# Nanobody design against an AMP-binding enzyme C-terminal domain

The target was an AMP-binding enzyme C-terminal domain-containing protein from Burkholderiales, possibly just one domain of it. The site combined a proline-rich loop, a helical stretch with acidic side chains and a neighbouring strand.

Target sequence: MIEEPMHGHPAVALAAAVGRPDAHAGEVPAVYVQLRPGATATPAELQDWAQAHIVERAAWPKEVKILPTLPTTPVGKIFKPALTDMEIESVVQDEARSAGISLRSCSVLRDPQRGIVVRWAADQDDGALAQRLGRFTFQTERV

Starting nanobody: QVQLVESGGGLVQPGRSLRLSCAASGYIGSSSALAWYRQAPGKQRELVASIFNEDFKNYADSVKGRFTISRDNGKNTVYLQMNSLKPEDTAVYYCNVADGNYWGQGTQVTVSS

Here is the predicted structure of the unmutated complex.
């Protein structure tokens, strides 16, 4: 639904769709792209392509991100958990910035019983970031 | 806003080694994609190496086995160890953080006898 239309773009070598945590919708689509060697395209161009070629508006990615290479397993399969971790960390950074808080560290753990757990540290935060992160479905731990 | 500063470039003889460093001024994320690119005079900028973490590294064919990318998240720094340098490696080397598309100003590497 998302990845197949993106592969139609002449500059795109690989595309992967993952979920981005969203405080309102729970999760929204995010797309990562690796360009063909020597090809050029902007995130805006790829987002326009997605809107032109993905019929269902609910599947339109919030943004398209370009990476030098997508993370792949030794057999060449895209390793989506790495991209999901990147999206989760991006959400945490966005929320910290909105709260005026500088993160010292952020990591994503996959706990068999709790699911995704985000561990984060900041020097100054009287609970503001923890409260903002409580709006998302992932668990958080301040370290 | 992240500022990136490359260092470690210089003039070396063929067969020698250099280690490039790229220090970031702000948090760049333990899951961020980091890369080294290079640009020789009159040529297009090309990807040299990229890293998500120690399990997900990629290299240009021309540098495989000679160059190693690594990162130290505690220091917000990415490294490029360049061994067995060749004249063809002569270029300005740039550090890149893919998320946000941040670039350093570059460090010159010259390999000449």
């Amino acid at each position: 639904m998302i990845e197949e239309p993106m592969h139609g773009h002449p500059a795109v070598a690989l595309a992967a769709a993952v979920g981005r945590p969203d405080a309102h919708a729970g999760e929204v689509p995010a797309v990562y792209v690796q360009l063909r060697p020597g090809a050029t395209a902007t995130p805006a161009e790829l987002q326009d392509w997605a809107q032109a070629h993905i019929v269902e508006r609910a599947a339109w990615p919030k943004e398209v991100k370009i990476l030098p290479t997508l993370p792949t397993t030794p057999v060449g399969k895209i390793f989506k958990p790495a991209l999901t971790d990147m999206e989760i960390e991006s959400v945490v950074q966005d929320e910290a910035r909105s709260a005026g808080i500088s993160l010292r560290s952020c990591s994503v753990l996959r706990d068999p019983q709790r699911g995704i757990v985000v561990r984060w540290a900041a020097d100054q935060d009287d609970g503001a970031l923890a409260q903002r992160l409580g709006r998302f479905t992932f668990q958080t731990e301040r370290v | 806003q992240v500022q990136l500063v490359e260092s470690g470039g210089g003039l070396v003889q063929p067969g020698r080694s250099l280690r490039l460093s790229c220090a970031a001024s702000g948090y760049i994320g333990s899951s961020s994609a980091l890369a080294w690119y290079r640009q020789a005079p009159g040529k297009q900028r090309e990807l040299v190496a990229s890293i998500f973490n120690e399990d997900f590294k990629n290299y240009a064919d021309s540098v495989k086995g000679r160059f190693t990318i690594s990162r130290d998240n505690g220091k917000n720094t990415v490294y490029l160890q360049m061994n067995s340098l060749k004249p063809e490696d002569t270029a300005v080397y740039y550090c890149n953080v893919a998320d946000g598309n941040y670039w350093g100003q570059g460090t010159q590497v010259t390999v000449s006898s």

All structures and binding effects here came from prediction, not laboratory measurement. Numbering runs sequentially along each chain, without an antibody scheme. Every mutation was made in the binder, and each trial was compared with the parent sequence, the best design up to that point.

## Trial 1

The mutations were p.Ser30Gly, p.Ser31Ala, p.Phe56Ile and p.Ala98Pro. Both CDR1 serines had hydrogen-bonded to target Glu89, and Ser30 also to Cys106. Phe56 had rested on target Pro71, Thr72 and Phe79, and Ala98 on Leu67 and Pro68.

Predicted binding was much weaker. Only backbone bonds to target Glu89 survived at positions 30 and 31, Ile56 lost target Thr72, and binder Ala35 and Ser50 left target Pro68. Pro98 kept alanine's contacts but may have constrained CDR3.

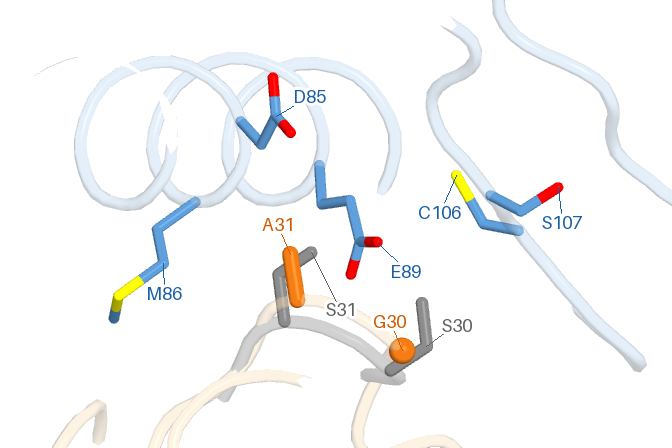
Close-up of p.Ser31Ala and p.Ser30Gly with target Asp85, Glu89 and Cys106 (old side chains gray, new ones orange, target residues blue). Dashes in these pictures mark polar contacts in a single prediction; the text follows the consensus of the predictions, so the two can differ.

## Trial 2

This trial combined p.Tyr27Phe, p.Gly29Tyr, p.Ser31Pro and p.Phe52Met. Tyr27 and Ser31 had hydrogen-bonded to target Glu89, which Gly29 only grazed. Phe52 had covered target Leu67, Pro71, Leu83 and Met86.

The set was expected to reduce affinity. Tyr29 reached target Gln93, but Phe27 and Pro31 made no lasting contact, and Met52 lost both target leucines. Proline has no backbone NH to donate to a carboxylate, which may have loosened CDR1.

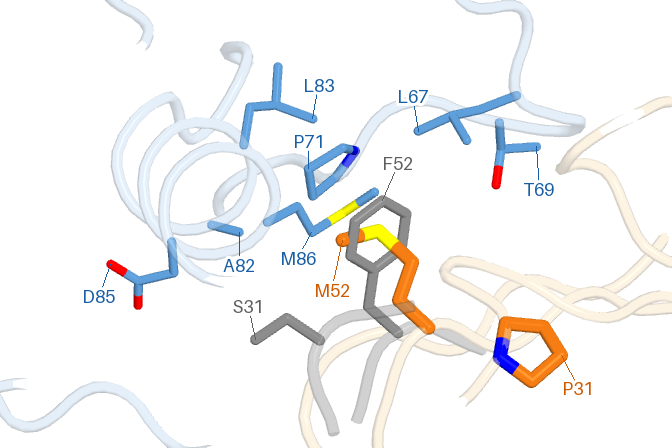
Close-up of p.Phe52Met and p.Ser31Pro with target Leu67, Pro71, Leu83 and Met86.

## Trial 3

Here p.Tyr27Phe was paired with p.Glu54Gly. Tyr27 had lain along target Arg104 to Cys106, hydrogen-bonding to Glu89 and the Cys106 backbone. Glu54 had no stable partner.

Predicted binding was stronger, and this became the parent sequence. Phe27 gave up those hydrogen bonds but added target Leu103, while binder Ser30 gained a backbone-to-backbone bond with target Cys106. Gly54 still had no partner. CDR1 may have fitted the strand better, although removing the glutamate's charge could also have helped.

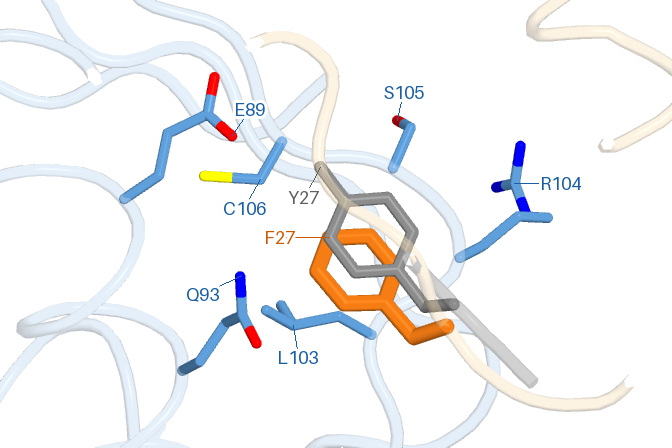
Close-up of p.Tyr27Phe with target Gln93 and Leu103 to Cys106.

## Trial 4

Next came p.Phe27Val, p.Gly29Ser, p.Ser30Leu and p.Phe52Leu. Phe27 and Ser30 had held the target strand, with Gly29 at the margin. Phe52 had touched target Leu67, Pro71, Ala82, Leu83 and Met86.

Binding was predicted to weaken. Val27 lost its hold, Ser29 added little, Leu30 gave up the hydrogen bonds to target Cys106, and Leu52 lost target Ala82 and Leu83. The smaller side chains probably covered less surface than the rings had.

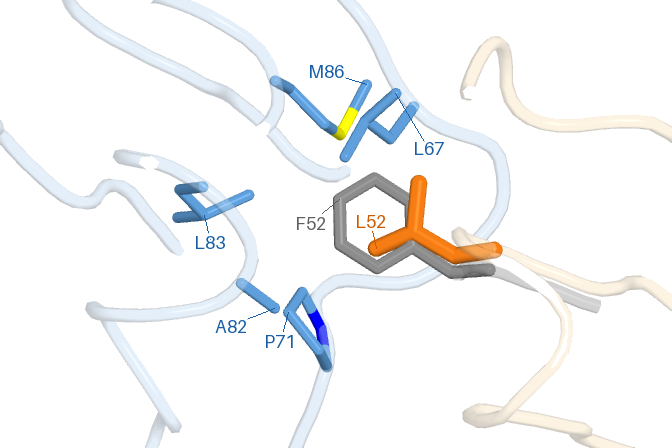
Close-up of p.Phe52Leu with target Leu67, Pro71, Ala82, Leu83 and Met86.

## Trial 5

The variant carried p.Phe27Tyr, p.Gly29Glu, p.Ser31His and p.Asn53Ser. Phe27 had lain on the target strand and Ser31 on target Asp85, Met86 and Glu89. Gly29 and Asn53 had only brushed the surface.

These mutations were expected to reduce affinity sharply. Tyr27 retained only target Gln93, His31 lost the backbone bond to target Glu89, and Ser53 had no steady partner. Glu29 sat close to target Glu89, so repulsion between carboxylates may have contributed.

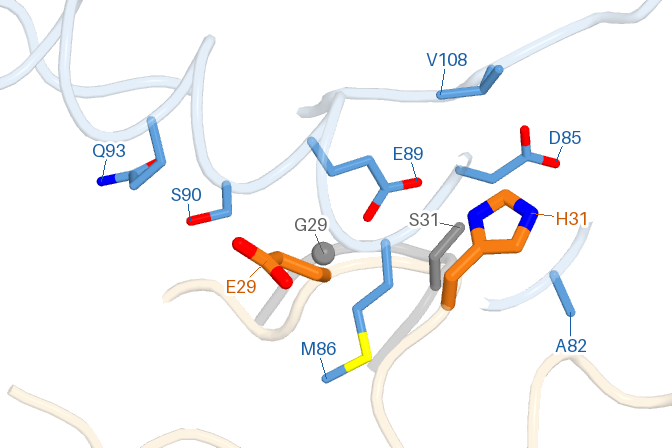
Close-up of p.Ser31His and p.Gly29Glu with target Asp85, Met86, Glu89 and Gln93.

## Trial 6

This trial introduced p.Ser30Gly, p.Ser31Ala, p.Gly54Leu and p.Phe56Ile. The serines had hydrogen-bonded to target Glu89, and Ser30 also to Cys106. Gly54 had no partner, while Phe56 had touched target Pro71, Thr72, Phe79 and Ala82.

The combination was expected to enhance affinity and became the parent sequence. Leu54 settled against target Phe79, Pro81 and Arg110, Gly30 and Ala31 preserved the backbone bonds, and Ile56 kept target Pro71 and Phe79. Leucine's new hydrophobic packing was a plausible cause. The other mutations had also appeared in trial 1, so their effect seemed to depend on context.

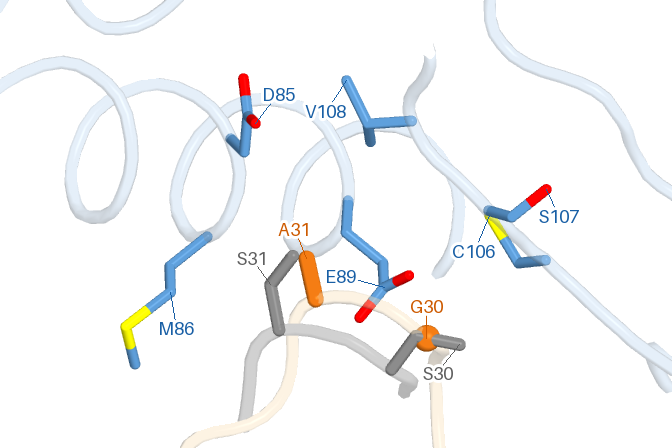
Close-up of p.Ser31Ala and p.Ser30Gly with target Asp85, Glu89 and Cys106.

## Trial 7

In CDR2, p.Ser50Tyr accompanied p.Asn53Val. Ser50 had grazed target Thr69, and Asn53 had hydrogen-bonded to target Asp85 and the Val108 backbone.

Predicted binding was far weaker, and the complex could not be placed reliably. Tyrosine may have been too bulky beside the target loop, and valine could not reproduce asparagine's side-chain bonds, but the cause remained unresolved.

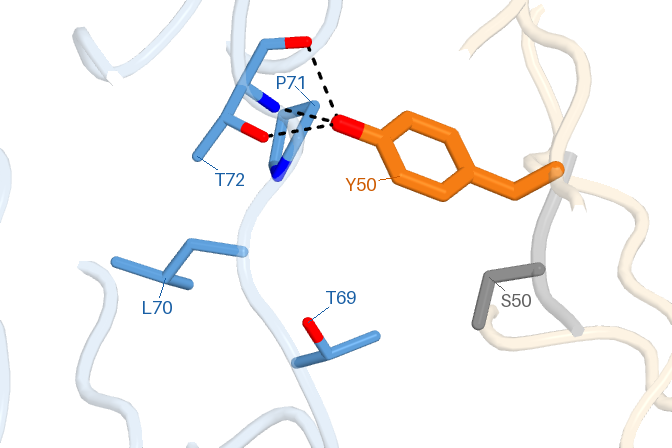
Close-up of p.Ser50Tyr with target Thr69 to Thr72.

## Trial 8

The mutations were p.Phe27Ser, p.Ala31Gly, p.Ala33Gln and p.Leu54Arg. Phe27 had covered the target strand, Ala31 target Asp85 and Glu89, Ala33 target Met86, and Leu54 the target's Phe79 patch.

A large reduction in affinity was expected, with no dependable binding geometry. Removing nonpolar contacts from both CDR1 and CDR2 was a likely reason.

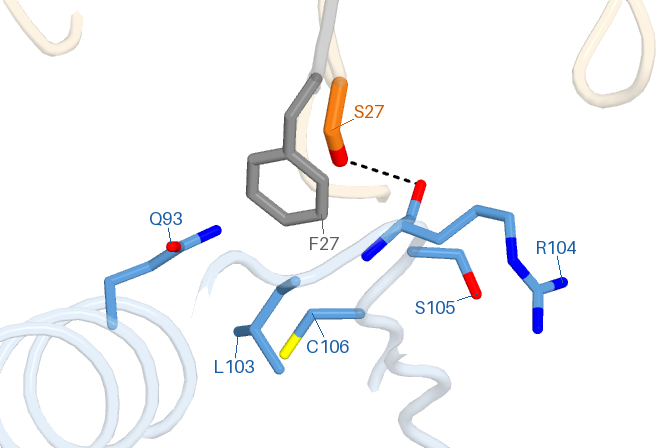
Close-up of p.Phe27Ser with target Gln93 and Leu103 to Cys106.

## Trial 9

This variant combined p.Ala33Arg, p.Ser50Arg and p.Leu54Met. Ala33 had touched target Met86, Ser50 had skimmed target Thr69, and Leu54 had met target Phe79, Pro81 and Arg110.

Predicted binding became much weaker. Met54 kept leucine's partners, Arg33 lay on target Leu67 and Met86, and Arg50 on target Pro68. Placing charges against nonpolar surface without salt bridges was probably costly.

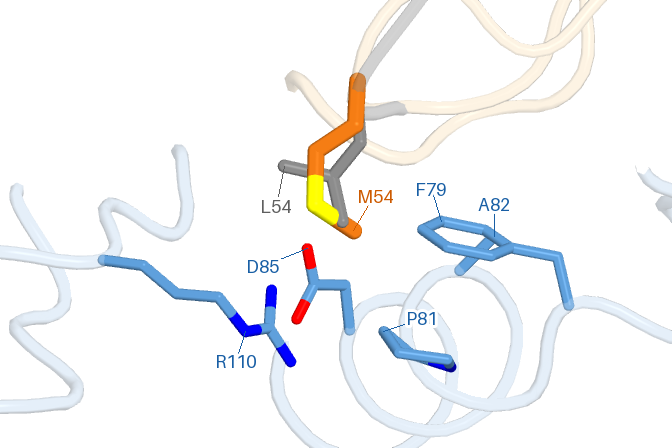
Close-up of p.Leu54Met with target Phe79, Pro81 and Arg110.

## Trial 10

Here the mutations were p.Gly30Ala, p.Ala31Leu, p.Phe52Asn and p.Asn58Phe. Gly30 and Ala31 had made backbone bonds to target Glu89. Phe52 had rested on target Thr69 to Pro71, and Asn58 had hydrogen-bonded to target Thr72.

They were expected to reduce affinity greatly, and no trustworthy complex emerged. Leu31 may have crowded the target helix, while the CDR2 swaps removed both a packing ring and a hydrogen-bonding amide.

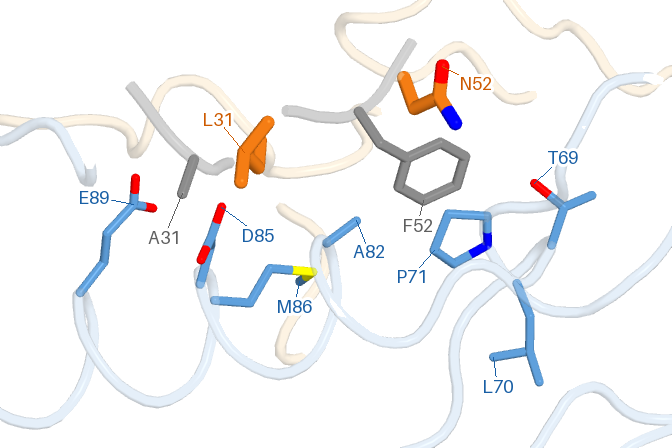
Close-up of p.Ala31Leu and p.Phe52Asn with target Thr69 to Pro71, Asp85 and Glu89.

## Trial 11

This trial paired p.Gly29Glu with p.Leu54Arg. Gly29 had lightly touched target Glu89 and Cys106, and Leu54 had packed against target Phe79, Pro81 and Arg110.

Binding was predicted to be far weaker, and the nanobody's placement was uncertain. Each mutation could have brought like charges together: Glu29 near target Glu89, and Arg54 near target Arg110.

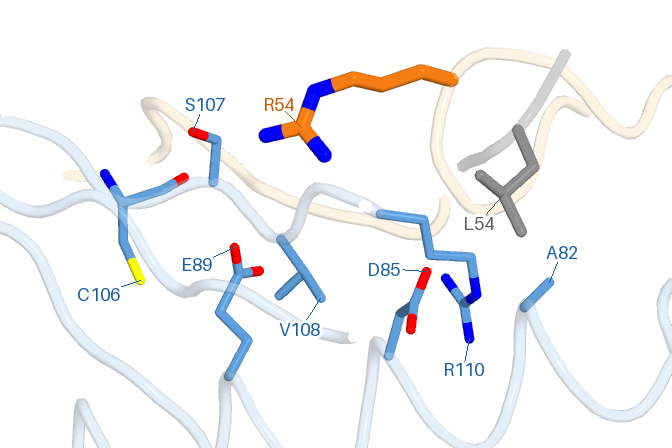
Close-up of p.Leu54Arg, with the variant overlaid on the earlier design's pose, beside target Asp85, Val108 and Arg110.

## Trial 12

Next were p.Ala33Val, p.Asn53Pro and p.Lys57Thr. Ala33 had touched target Met86, Asn53 had hydrogen-bonded to target Asp85 and Val108, and Lys57 had no regular partner.

Stronger predicted binding made this the parent sequence. Val33 stayed on target Met86, Pro53 packed against target Ala82, Asp85 and Met86, and Thr57 brushed target Thr72. Binder Asn58 gained bonds to target Thr69 and the Leu70 backbone, losing that to the Thr72 backbone. Proline may have stiffened CDR2 in a suitable shape, although its contribution was not isolated.

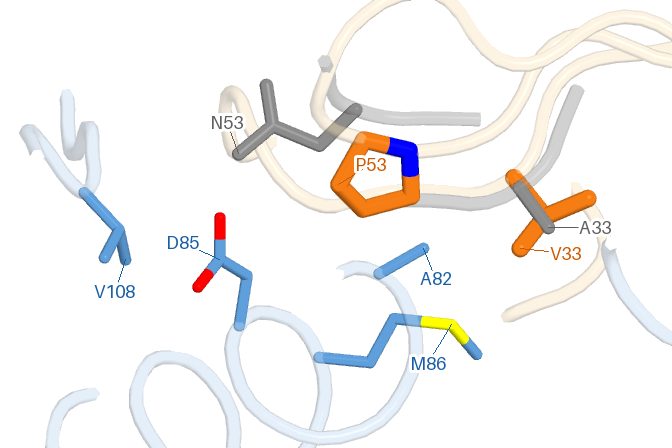
Close-up of p.Asn53Pro and p.Ala33Val with target Ala82, Asp85 and Met86.

## Trial 13

The variant carried p.Gly30Ser, p.Leu54Asp and p.Ile56Phe. Gly30 had bonded through its backbone to target Glu89 and Cys106, while Leu54 and Ile56 had shared target Phe79.

Expected affinity fell steeply, without a reliable pose. Ser30 and Phe56 had been accommodated in earlier parents, so suspicion fell on Asp54, a short, charged replacement at a largely hydrophobic patch.

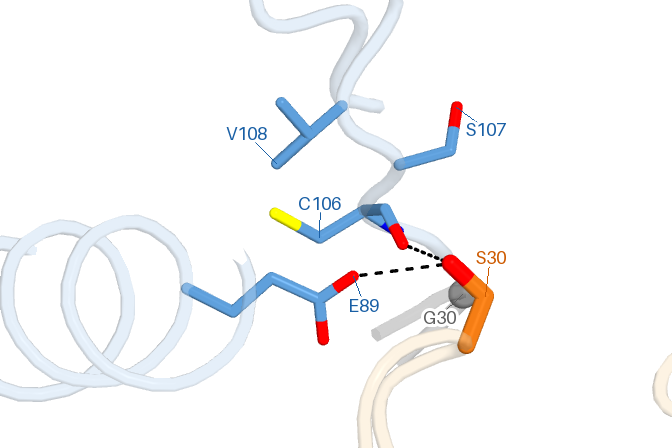
Close-up of p.Gly30Ser with target Glu89 and Cys106 to Val108.

## Trial 14

Here p.Ala31Phe joined p.Leu54Glu. Ala31 had sat against target Asp85 and Glu89, and Leu54 against target Phe79, Pro81 and Arg110.

Predicted binding was much weaker, and the complex was poorly defined. Phe31 may not have fitted against the target helix. Glu54 had made no steady contact in the starting design and probably could not replace leucine's packing, despite the nearby target arginine.

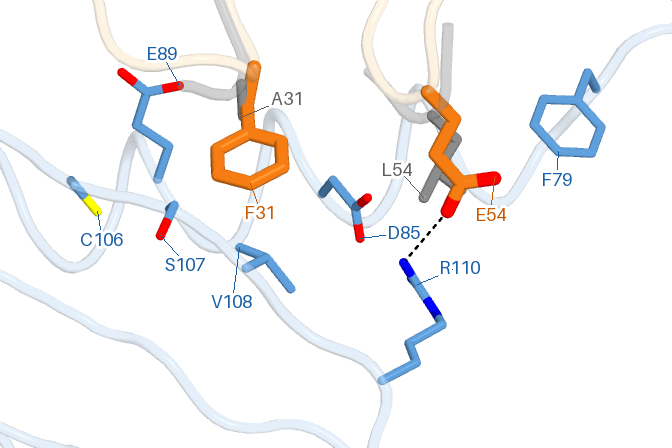
Close-up of p.Ala31Phe and p.Leu54Glu with target Phe79, Asp85, Glu89 and Arg110.

## Trial 15

This trial combined p.Phe27Tyr, p.Gly30Ser, p.Leu54Phe and p.Ile56Phe. Phe27 and Gly30 had engaged the target strand, while Leu54 and Ile56 had flanked target Phe79.

The set was expected to reduce affinity substantially. Tyr27 and Ser30 added hydrogen bonds to target Glu89, and both new phenylalanines touched more target residues. However, Tyr27 lost target Leu103, Ser30 lacked the backbone pairing with target Cys106, and binder Asn58 lost its bonds to target Thr69 and Leu70. The larger rings may have shifted CDR2, but the contacts did not fully explain the drop.

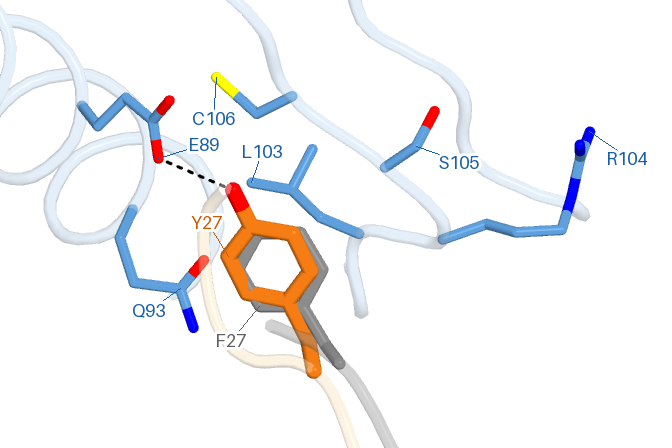
Close-up of p.Phe27Tyr with target Glu89, Gln93 and Leu103 to Cys106.

## Trial 16

The mutations were p.Gly30Asn, p.Ile56Glu and p.Asn58Lys. Gly30 had bonded to target Glu89 and Cys106, Ile56 had rested on target Pro71 and Phe79, and Asn58 had bonded to target Thr69, Leu70 and Thr72.

Predicted binding was weaker. Asn30 traded its bond to target Glu89 for one to Val108, Glu56 lost target Pro71, and Lys58 lost target Thr72. Binder Asp99 also approached target Glu89. Poorer packing and charge repulsion may both have contributed.

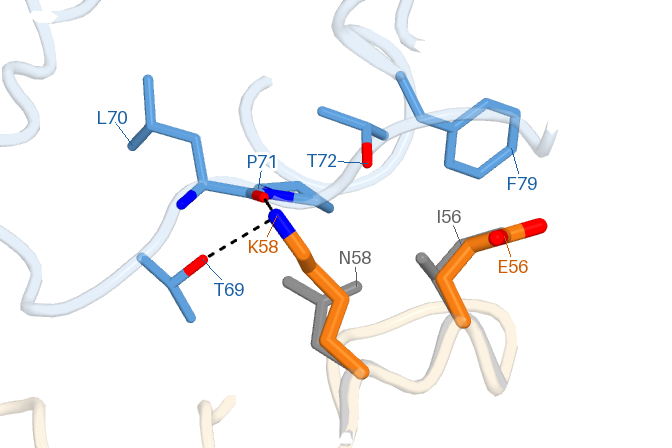
Close-up of p.Asn58Lys and p.Ile56Glu with target Thr69 to Thr72 and Phe79.

## The best design and what the target wanted

The best design came from trial 12 and carried forward the mutations of trials 3 and 6. Its predicted binding was much stronger than that of the starting nanobody, and its interface was modelled with confidence.

Final nanobody: QVQLVESGGGLVQPGRSLRLSCAASGFIGGASVLAWYRQAPGKQRELVASIFPLDITNYADSVKGRFTISRDNGKNTVYLQMNSLKPEDTAVYYCNVADGNYWGQGTQVTVSS

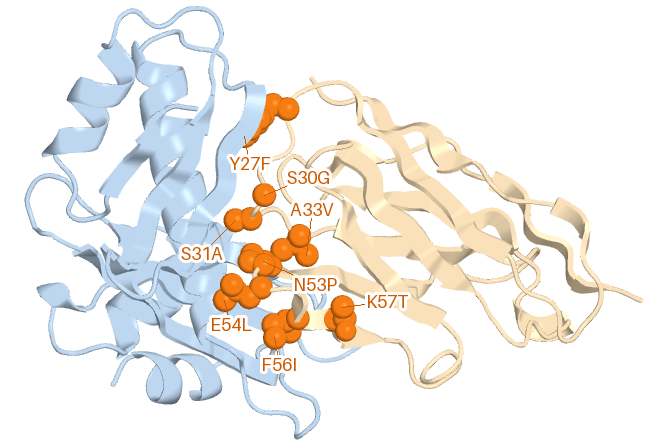
The whole final complex, with the target pale blue, the binder pale orange and side chains that differ from the start as orange spheres.

Because mutations always came in groups, preferences at single positions remained inferences. In CDR1, the predictions favored Phe27 along target Leu103 to Cys106. They also favored small residues at binder positions 30 and 31, whose backbone bonded to target Glu89 and, from Gly30, to Cys106. Compact, nonpolar Val33 suited target Met86.

In CDR2, they favored Phe52 on target Leu70 and Pro71, Pro53 against the target helix, and aliphatic Leu54 and Ile56 around target Phe79. The neutral amide of Asn58 supplied hydrogen bonds to the target loop.

The predictions argued against shrinking the rings at binder positions 27 and 52, putting proline or bulk at 31, and enlarging 50. They also disfavored glutamate at 29 and charged side chains at 33, 54 or 56, where the target mostly offered nonpolar surface.